Interviewer: The target is glutaredoxin, and the binder is an antibody Fv. What surface does it cover?

Target: MDMSIEEFIANEVKSNDVVLFMKGTPQFPQCGFSGQVVQILDHLGVGYKGLNVLESAELRNGIKTFSNWPTIPQLYVKGEFVGGCDIVREMFQAGELQQLLSEKGVAVAA

Starting Fv: VH: QVQLVQSGAEVKKPGASVKVSCKAFGYTFTNHIIHWVRQAPGQGLEWVGWIYPKFGVTRYAQKFQGRVTMTRDTSISTAYMELSRLRSDDTAVYYCARRIGGNGTGLASWGQGTMVTVSS VL: DIQMTQSPSSVSASVGDRVTIACQASQYIEDFLNWYQQRPGKAPQLLIYAADTLHSGVPSRFSGSGSGTDFTLTINSLQPEDFATYYCQQYGESPYTFGGGTKLEIK

Predicted complex (target, then binder):
Amino acid sequence: MDMSIEEFIANEVKSNDVVLFMKGTPQFPQCGFSGQVVQILDHLGVGYKGLNVLESAELRNGIKTFSNWPTIPQLYVKGEFVGGCDIVREMFQAGELQQLLSEKGVAVAA
Amino acid sequence: QVQLVQSGAEVKKPGASVKVSCKAFGYTFTNHIIHWVRQAPGQGLEWVGWIYPKFGVTRYAQKFQGRVTMTRDTSISTAYMELSRLRSDDTAVYYCARRIGGNGTGLASWGQGTMVTVSS
Amino acid sequence: DIQMTQSPSSVSASVGDRVTIACQASQYIEDFLNWYQQRPGKAPQLLIYAADTLHSGVPSRFSGSGSGTDFTLTINSLQPEDFATYYCQQYGESPYTFGGGTKLEIK
Repeated sequence: MDMSIEEFIANEVKSNDVVLFMKGTPQFPQCGFSGQVVQILDHLGVGYKGLNVLESAELRNGIKTFSNWPTIPQLYVKGEFVGGCDIVREMFQAGELQQLLSEKGVAVAA
Repeated sequence: QVQLVQSGAEVKKPGASVKVSCKAFGYTFTNHIIHWVRQAPGQGLEWVGWIYPKFGVTRYAQKFQGRVTMTRDTSISTAYMELSRLRSDDTAVYYCARRIGGNGTGLASWGQGTMVTVSS
Repeated sequence: DIQMTQSPSSVSASVGDRVTIACQASQYIEDFLNWYQQRPGKAPQLLIYAADTLHSGVPSRFSGSGSGTDFTLTINSLQPEDFATYYCQQYGESPYTFGGGTKLEIK
């Protein structure tokens, strides 16, 4: 059964509490914006799945259409698109990201 | 088609406040950042700030911090910019513009502009 | 804040000419740069985003290049409608500053 890139993305964000579409990997981010989101998530101790869009042009283009958001990184929490780096950073600094994670029941470092 | 329609021109005295509106049509208002950019007569473009309507998150240029407030009403797809303690050098055309994605990417749709004149 | 230095501030050229406009960031911004065209009395219009990606409907005579700190907008074979002011804008970090503009005038 063929799975479209849209179906793949939908399944990933549905089946994982926190998904980060990024340039590079969490261990080796390949742009500053992706790296900043990784640093924020690591600081909070949030478990997340990092998906490296540089490995697949189909994925890179598909995620932009899926969210109607043309830039990387993109953060999803419990299937909901949250935003890119600048939004995530602003929400973190104001305590709003931590509140969103708590409200959605996402485990942070224990 | 995407359209941003702004409120009409304003004339204000120094020390007053102005609130400019920007009504959005043709897209999902909550999913796209609205930027505010101004242009003094004969001058270049100056970034004022942005609002993300989904969560009401804002970011302002430091020179406007404390004088600008950006808000939105998602029920009528409208963003607002209020600038207080106006000075003569705040005289400018104020534009709202839609960003398609994060990180300050291209401003693909612009409002027609609102002239704000501050004179004694 | 990231300062954007745009040069030249003005340029005179003829229809059919090739024009190059430069934009330099005060710090590294990867490819996070936009180019806008503003005709007199009108709102700006997006030409290029991500340094080199043409916005939908923009003629192929426009191109962008560069990464890091040095960026270029090139207009090949100028048309009468291209006489306008051009702005770069960085979006590497807030505030998302603009260059000072380049006014392209008919010679």

Designer: A patch of helix, strand and loop, where the target's hydrophobic V82, I87 and M91 lie among acidic E80, D86, E90 and E96. Binder residues carry H: or L: for heavy or light chain, numbered sequentially along each chain, and target residues have no prefix. All structures and binding outcomes here are predictions, with no measurements behind them.

Interviewer: The opening round is H:F55D, in CDR-H2, where phenylalanine rests against V82 and M91. For binding, is that an upgrade or a downgrade?

Designer: A large predicted downgrade, with no reliable bound structure. Aspartate probably fails because it strips away hydrophobic contact and brings negative charge near E80. The starting design stays.

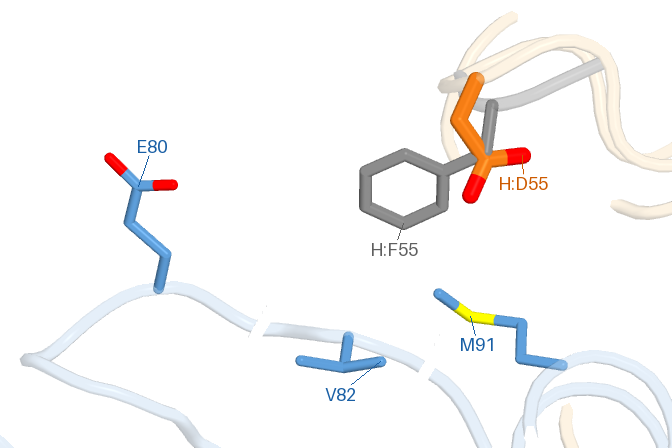
H:F55D beside target E80, V82 and M91, with the old side chain gray, the new one orange and target residues blue. These views use one predicted model apiece and draw its polar contacts as dashes; a bond that most other predictions lack is treated as absent in the text.

Interviewer: Would H:F55Y, replacing that same ring on V82 and M91, hurt how the binder sticks?

Designer: No, it's predicted to help, and this becomes the best design so far. Tyrosine keeps both contacts, adds packing against E80 and L100, and hydrogen-bonds to E80. Elsewhere, H:N31 meets W69. The likely advantage is a ring that covers the hydrophobic patch while its hydroxyl reaches the polar edge.

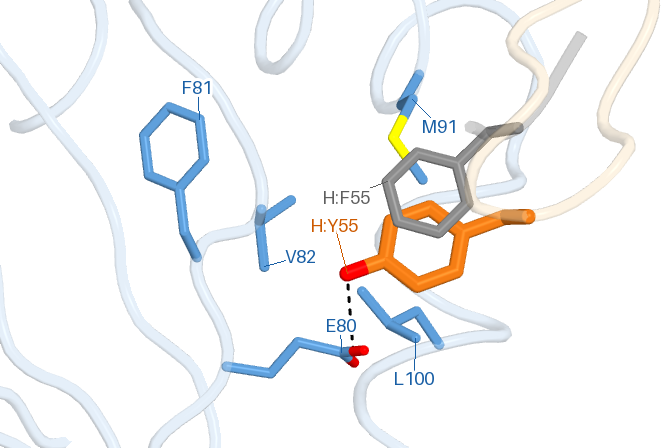
H:F55Y with target E80, V82, M91 and L100.

Interviewer: L:S94, in CDR-L3, has no lasting target contact. If I'm considering ordering L:S94R, does it bind better or worse than the best design so far?

Designer: Better, by prediction, so it carries forward. Arginine forms a salt bridge with E90, plausibly reaching an acid that serine cannot. Other contacts shift: H:T28 and H:H32 engage N68, while H:R99 loses E90, H:Y52 loses M91 and H:N31 leaves W69.

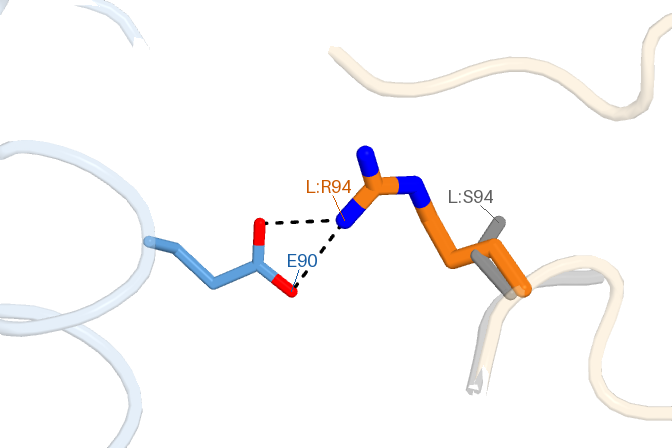
L:S94R near target E90, with the old binder overlaid on the new pose.

Interviewer: H:V57 in CDR-H2 lies against E96, and H:G101 in CDR-H3 grazes W69, P70, T71 and D86. How do you rate H:V57D+H:G101Y?

Designer: Very harmful to predicted binding, so neither is kept. No dependable pose emerges. Aspartate may repel E96, and tyrosine may crowd the target loop beside the glycine, but their effects can't be separated.

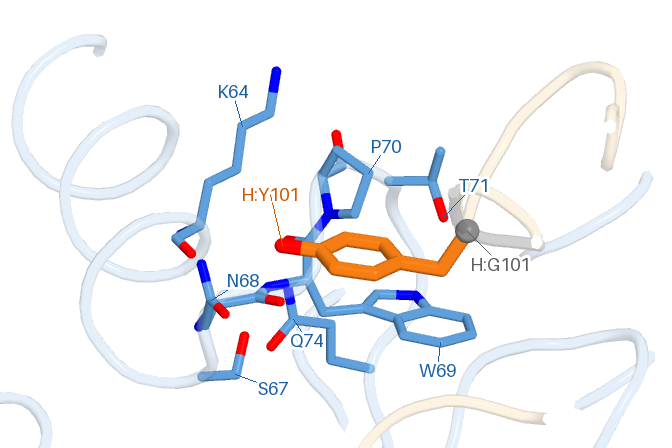
H:G101Y overlaid on the earlier pose, near target W69, P70 and T71.

Interviewer: H:Y55 hydrogen-bonds to E80 and covers V82, M91 and L100. Is H:Y55T tolerated without loss of affinity?

Designer: No, predicted affinity falls sharply, and the binder can't be placed with confidence. Threonine has a hydroxyl too, but is probably too short to cover the patch or reach E80. Tyrosine stays.

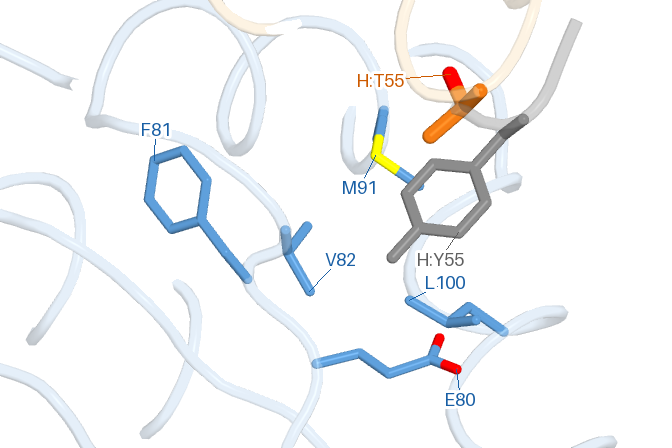
H:Y55T with target E80, V82, M91 and L100.

Interviewer: H:R99 in CDR-H3 forms a salt bridge with D86, while L:F32 in CDR-L1 currently has no stable contact. Does H:R99Q+L:F32V damage the interface?

Designer: No, it's expected to benefit binding, and both replacements carry forward. Glutamine hydrogen-bonds to D86, as L:Y91 now does, while H:T28 leaves N68. L:V32 makes no lasting contact. Neutral hydrogen bonds may suit D86 in this setting, but neither replacement can take the credit alone.

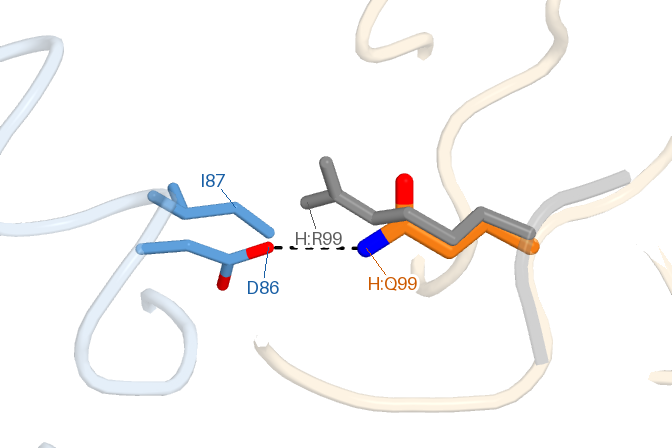
H:R99Q with target D86 and I87.

Interviewer: L:Y96 in CDR-L3 only brushes E90. Is L:Y96F an upgrade or a downgrade?

Designer: Neither; it's a predicted sideways move and isn't adopted. Phenylalanine has no persistent target contact, which suggests the hydroxyl contributes little.

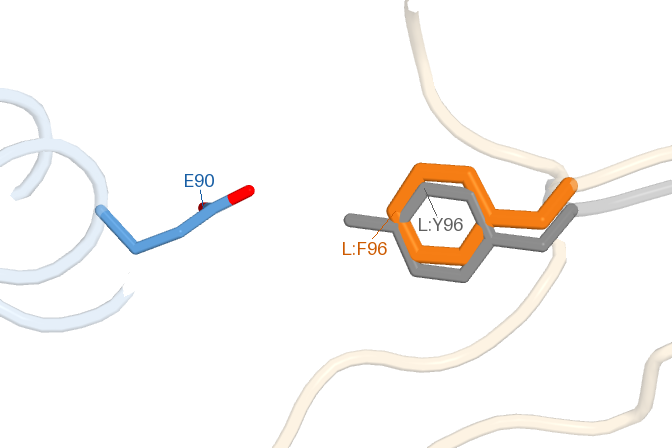
L:Y96F with target E90.

Interviewer: In CDR-H2, H:Y52 hydrogen-bonds to the V82 backbone and leans on I87. H:K54 lies along E80 and F81, bonding to the F81 backbone. Would H:Y52R+H:K54H hurt?

Designer: Yes, it's predicted to hurt badly and is dropped. There's no trustworthy pose to inspect, but the pair may disrupt both backbone bonds to the target's strand.

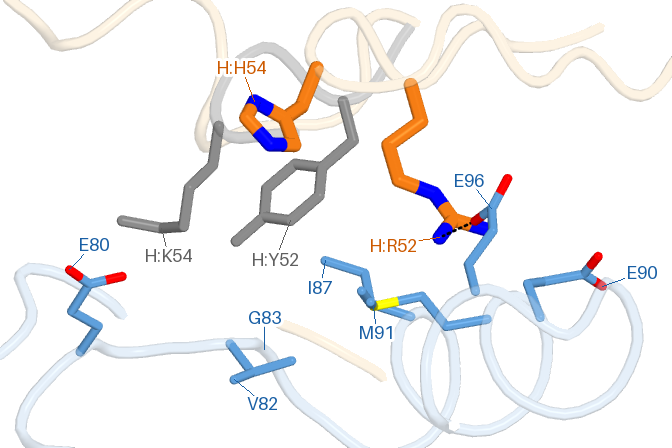
H:Y52R+H:K54H with target E80, V82 and I87.

Interviewer: Take those same residues bonded to the strand and make H:Y52R+H:K54R. Does that bind better or worse?

Designer: Far worse in the prediction, again without a reliable pose, so it's dropped too. Keeping a positive charge at H:54 brings no rescue. Suspicion falls on the shared loss of tyrosine against I87, though H:Y52R isn't isolated.

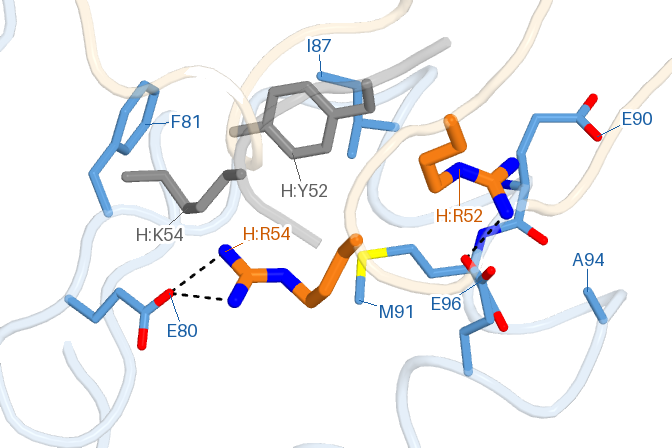
H:Y52R+H:K54R with target E80, F81 and I87.

Interviewer: H:Y27 in CDR-H1 skims N68, and L:Y91 in CDR-L3 hydrogen-bonds to D86. How would you rate H:Y27T+L:Y91H?

Designer: Most likely neutral for predicted binding, and the best design so far stands. Threonine still skims N68, while histidine has no regular target partner. The L:Y91 bond seems dispensable, unless the two effects offset each other.

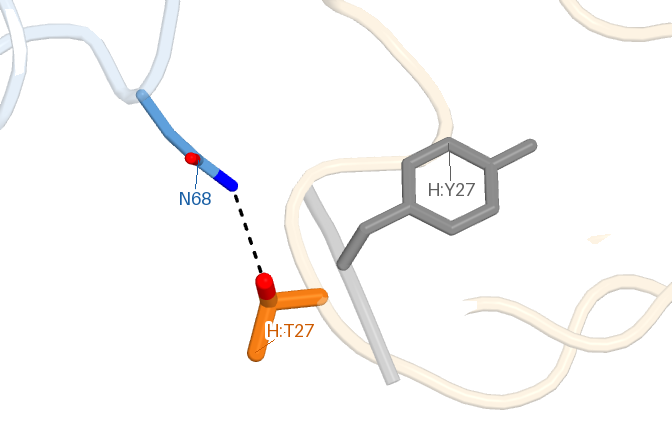
H:Y27T with target N68.

Interviewer: H:G102 in CDR-H3 hydrogen-bonds through its backbone to T71. Is H:G102E tolerated?

Designer: No, computed affinity drops, so glycine stays. Glutamate keeps that bond and adds one to the C85 backbone, and H:T28 touches N68 again. But the new charge sits close to D86, which loses its bond from L:Y91. Repulsion probably outweighs the added contacts.

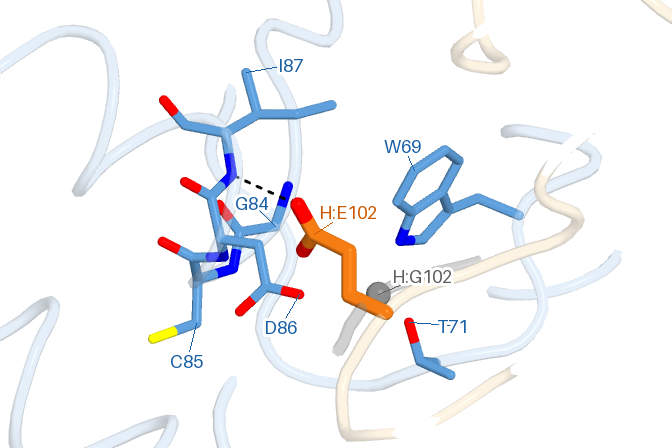
H:G102E with target T71, C85 and D86.

Interviewer: In CDR-H1, H:N31 bonds to the S67 backbone and touches F81, while H:H32 bonds to the N68 backbone. Can you tell me whether H:N31F+H:H32T damages the interface?

Designer: Yes, modelled binding suffers, and the pair is set aside. Phenylalanine merely grazes S67 and W69, and threonine holds no contact. H:K54 trades its F81 backbone bond for an E80 salt bridge, amid other packing shifts. Losing the bonds to the target's backbone is the likely cost.

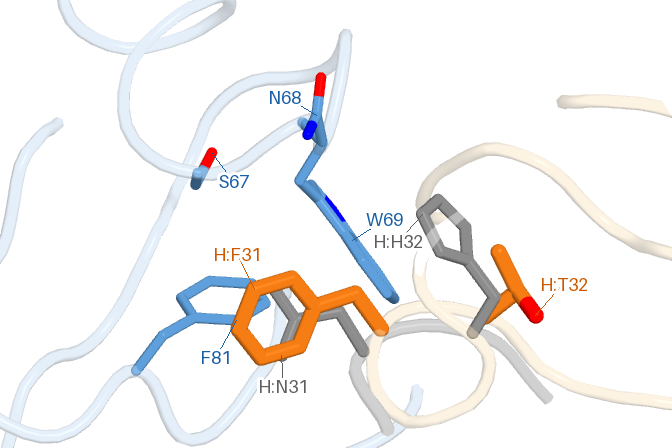
H:N31F+H:H32T with target S67, N68, W69 and F81.

Interviewer: With H:N31 on S67 and F81, and H:V57 against E96, is H:N31R+H:V57A an upgrade or a downgrade?

Designer: A predicted downgrade, so neither is kept. Arginine preserves the asparagine's contacts, but alanine scarcely reaches E96. Hydrogen bonds also vanish from H:H32 to N68, H:K54 to F81 and H:Y55 to E80. Either replacement might unsettle its neighbours.

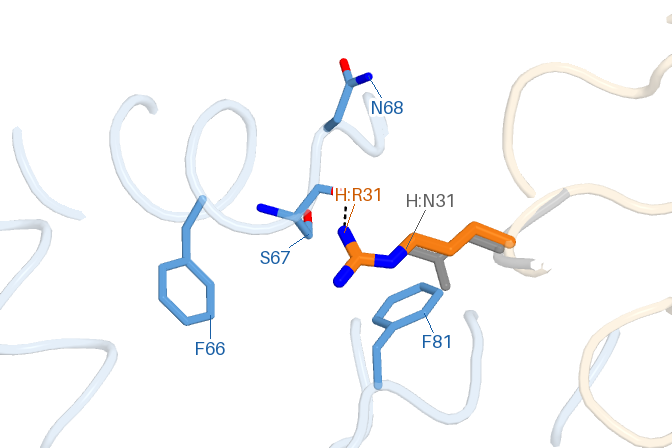
H:N31R with target S67, N68 and F81.

Interviewer: Would H:K54H alone hurt, replacing the lysine that lies along E80 and bonds to the F81 backbone?

Designer: Yes, it's predicted to hurt, so lysine stays. Histidine touches and hydrogen-bonds to E80 but gives up F81. H:Y55 also loses packing against E80, as does H:N103 against D86. Lysine's reach probably matters. The loss is smaller than with H:Y52R+H:K54H, suggesting that H:Y52R adds damage of its own.

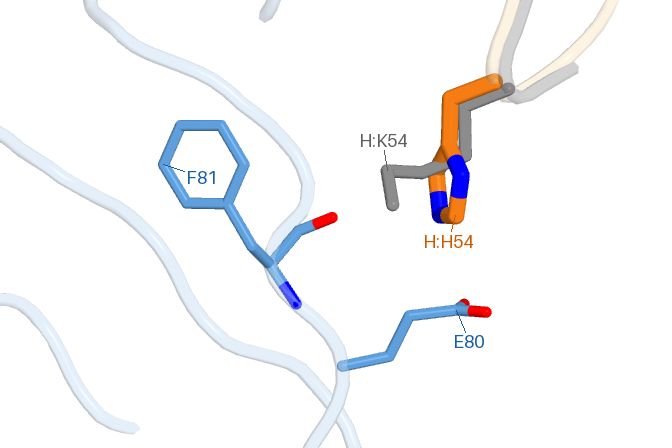
H:K54H with target E80 and F81.

Interviewer: H:Y55 bonds to E80 while covering the hydrophobic patch, and L:R94 pairs with E90. Does H:Y55F+L:R94S bind better or worse than the best design so far?

Designer: Worse; predicted binding drops, and the pair isn't kept. Phenylalanine still covers V82, M91 and L100 but loses E80, and serine hardly reaches E90. Gains elsewhere, including a salt bridge from H:K54 to E80, apparently don't compensate. That agrees with the earlier single replacements at both positions.

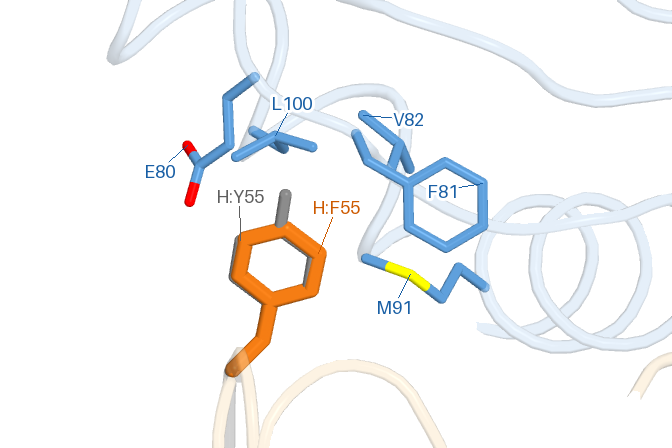
H:Y55F with target E80, V82, M91 and L100.

Interviewer: Which design comes out best overall?

Designer: The one carrying H:F55Y+H:R99Q+L:F32V+L:S94R. It's predicted to bind far better than the start, with a confidently modelled interface.

Its sequence: VH: QVQLVQSGAEVKKPGASVKVSCKAFGYTFTNHIIHWVRQAPGQGLEWVGWIYPKYGVTRYAQKFQGRVTMTRDTSISTAYMELSRLRSDDTAVYYCARQIGGNGTGLASWGQGTMVTVSS VL: DIQMTQSPSSVSASVGDRVTIACQASQYIEDVLNWYQQRPGKAPQLLIYAADTLHSGVPSRFSGSGSGTDFTLTINSLQPEDFATYYCQQYGERPYTFGGGTKLEIK

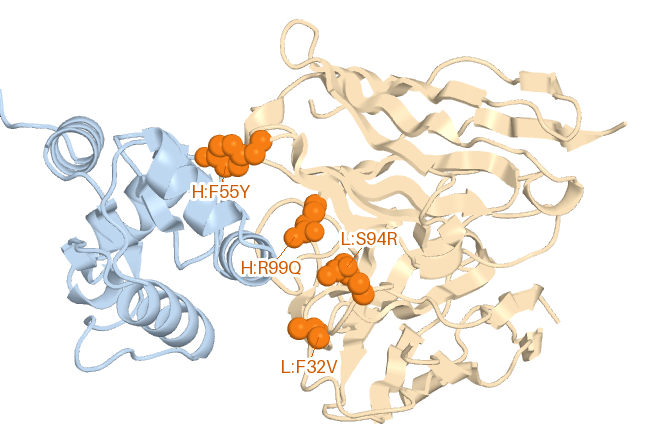
The whole final complex, with the target pale blue, the binder pale orange and side chains that differ from the start as orange spheres.

Interviewer: What does this target want from a binder?

Designer: The predictions favor an aromatic CDR-H2 core with polar contacts around it. H:55 needs a ring over V82, M91 and L100, preferably tyrosine to reach E80. Tyrosine at H:52 and lysine at H:54 hold the backbone of the target's strand. On evidence from paired replacements only, H:31 and H:32 favor side chains that hydrogen-bond to S67 and N68, and H:57 favors valine against E96.

The acidic rim rewards arginine at L:94, opposite E90, but positive charge isn't favored everywhere: glutamine at H:99, facing D86 and introduced with valine at L:32, does better than the original pair. The predictions argue against short side chains at H:55, arginine at H:52, histidine at H:54, and acids near the target's own, as at H:55 and H:102, even where one adds a hydrogen bond.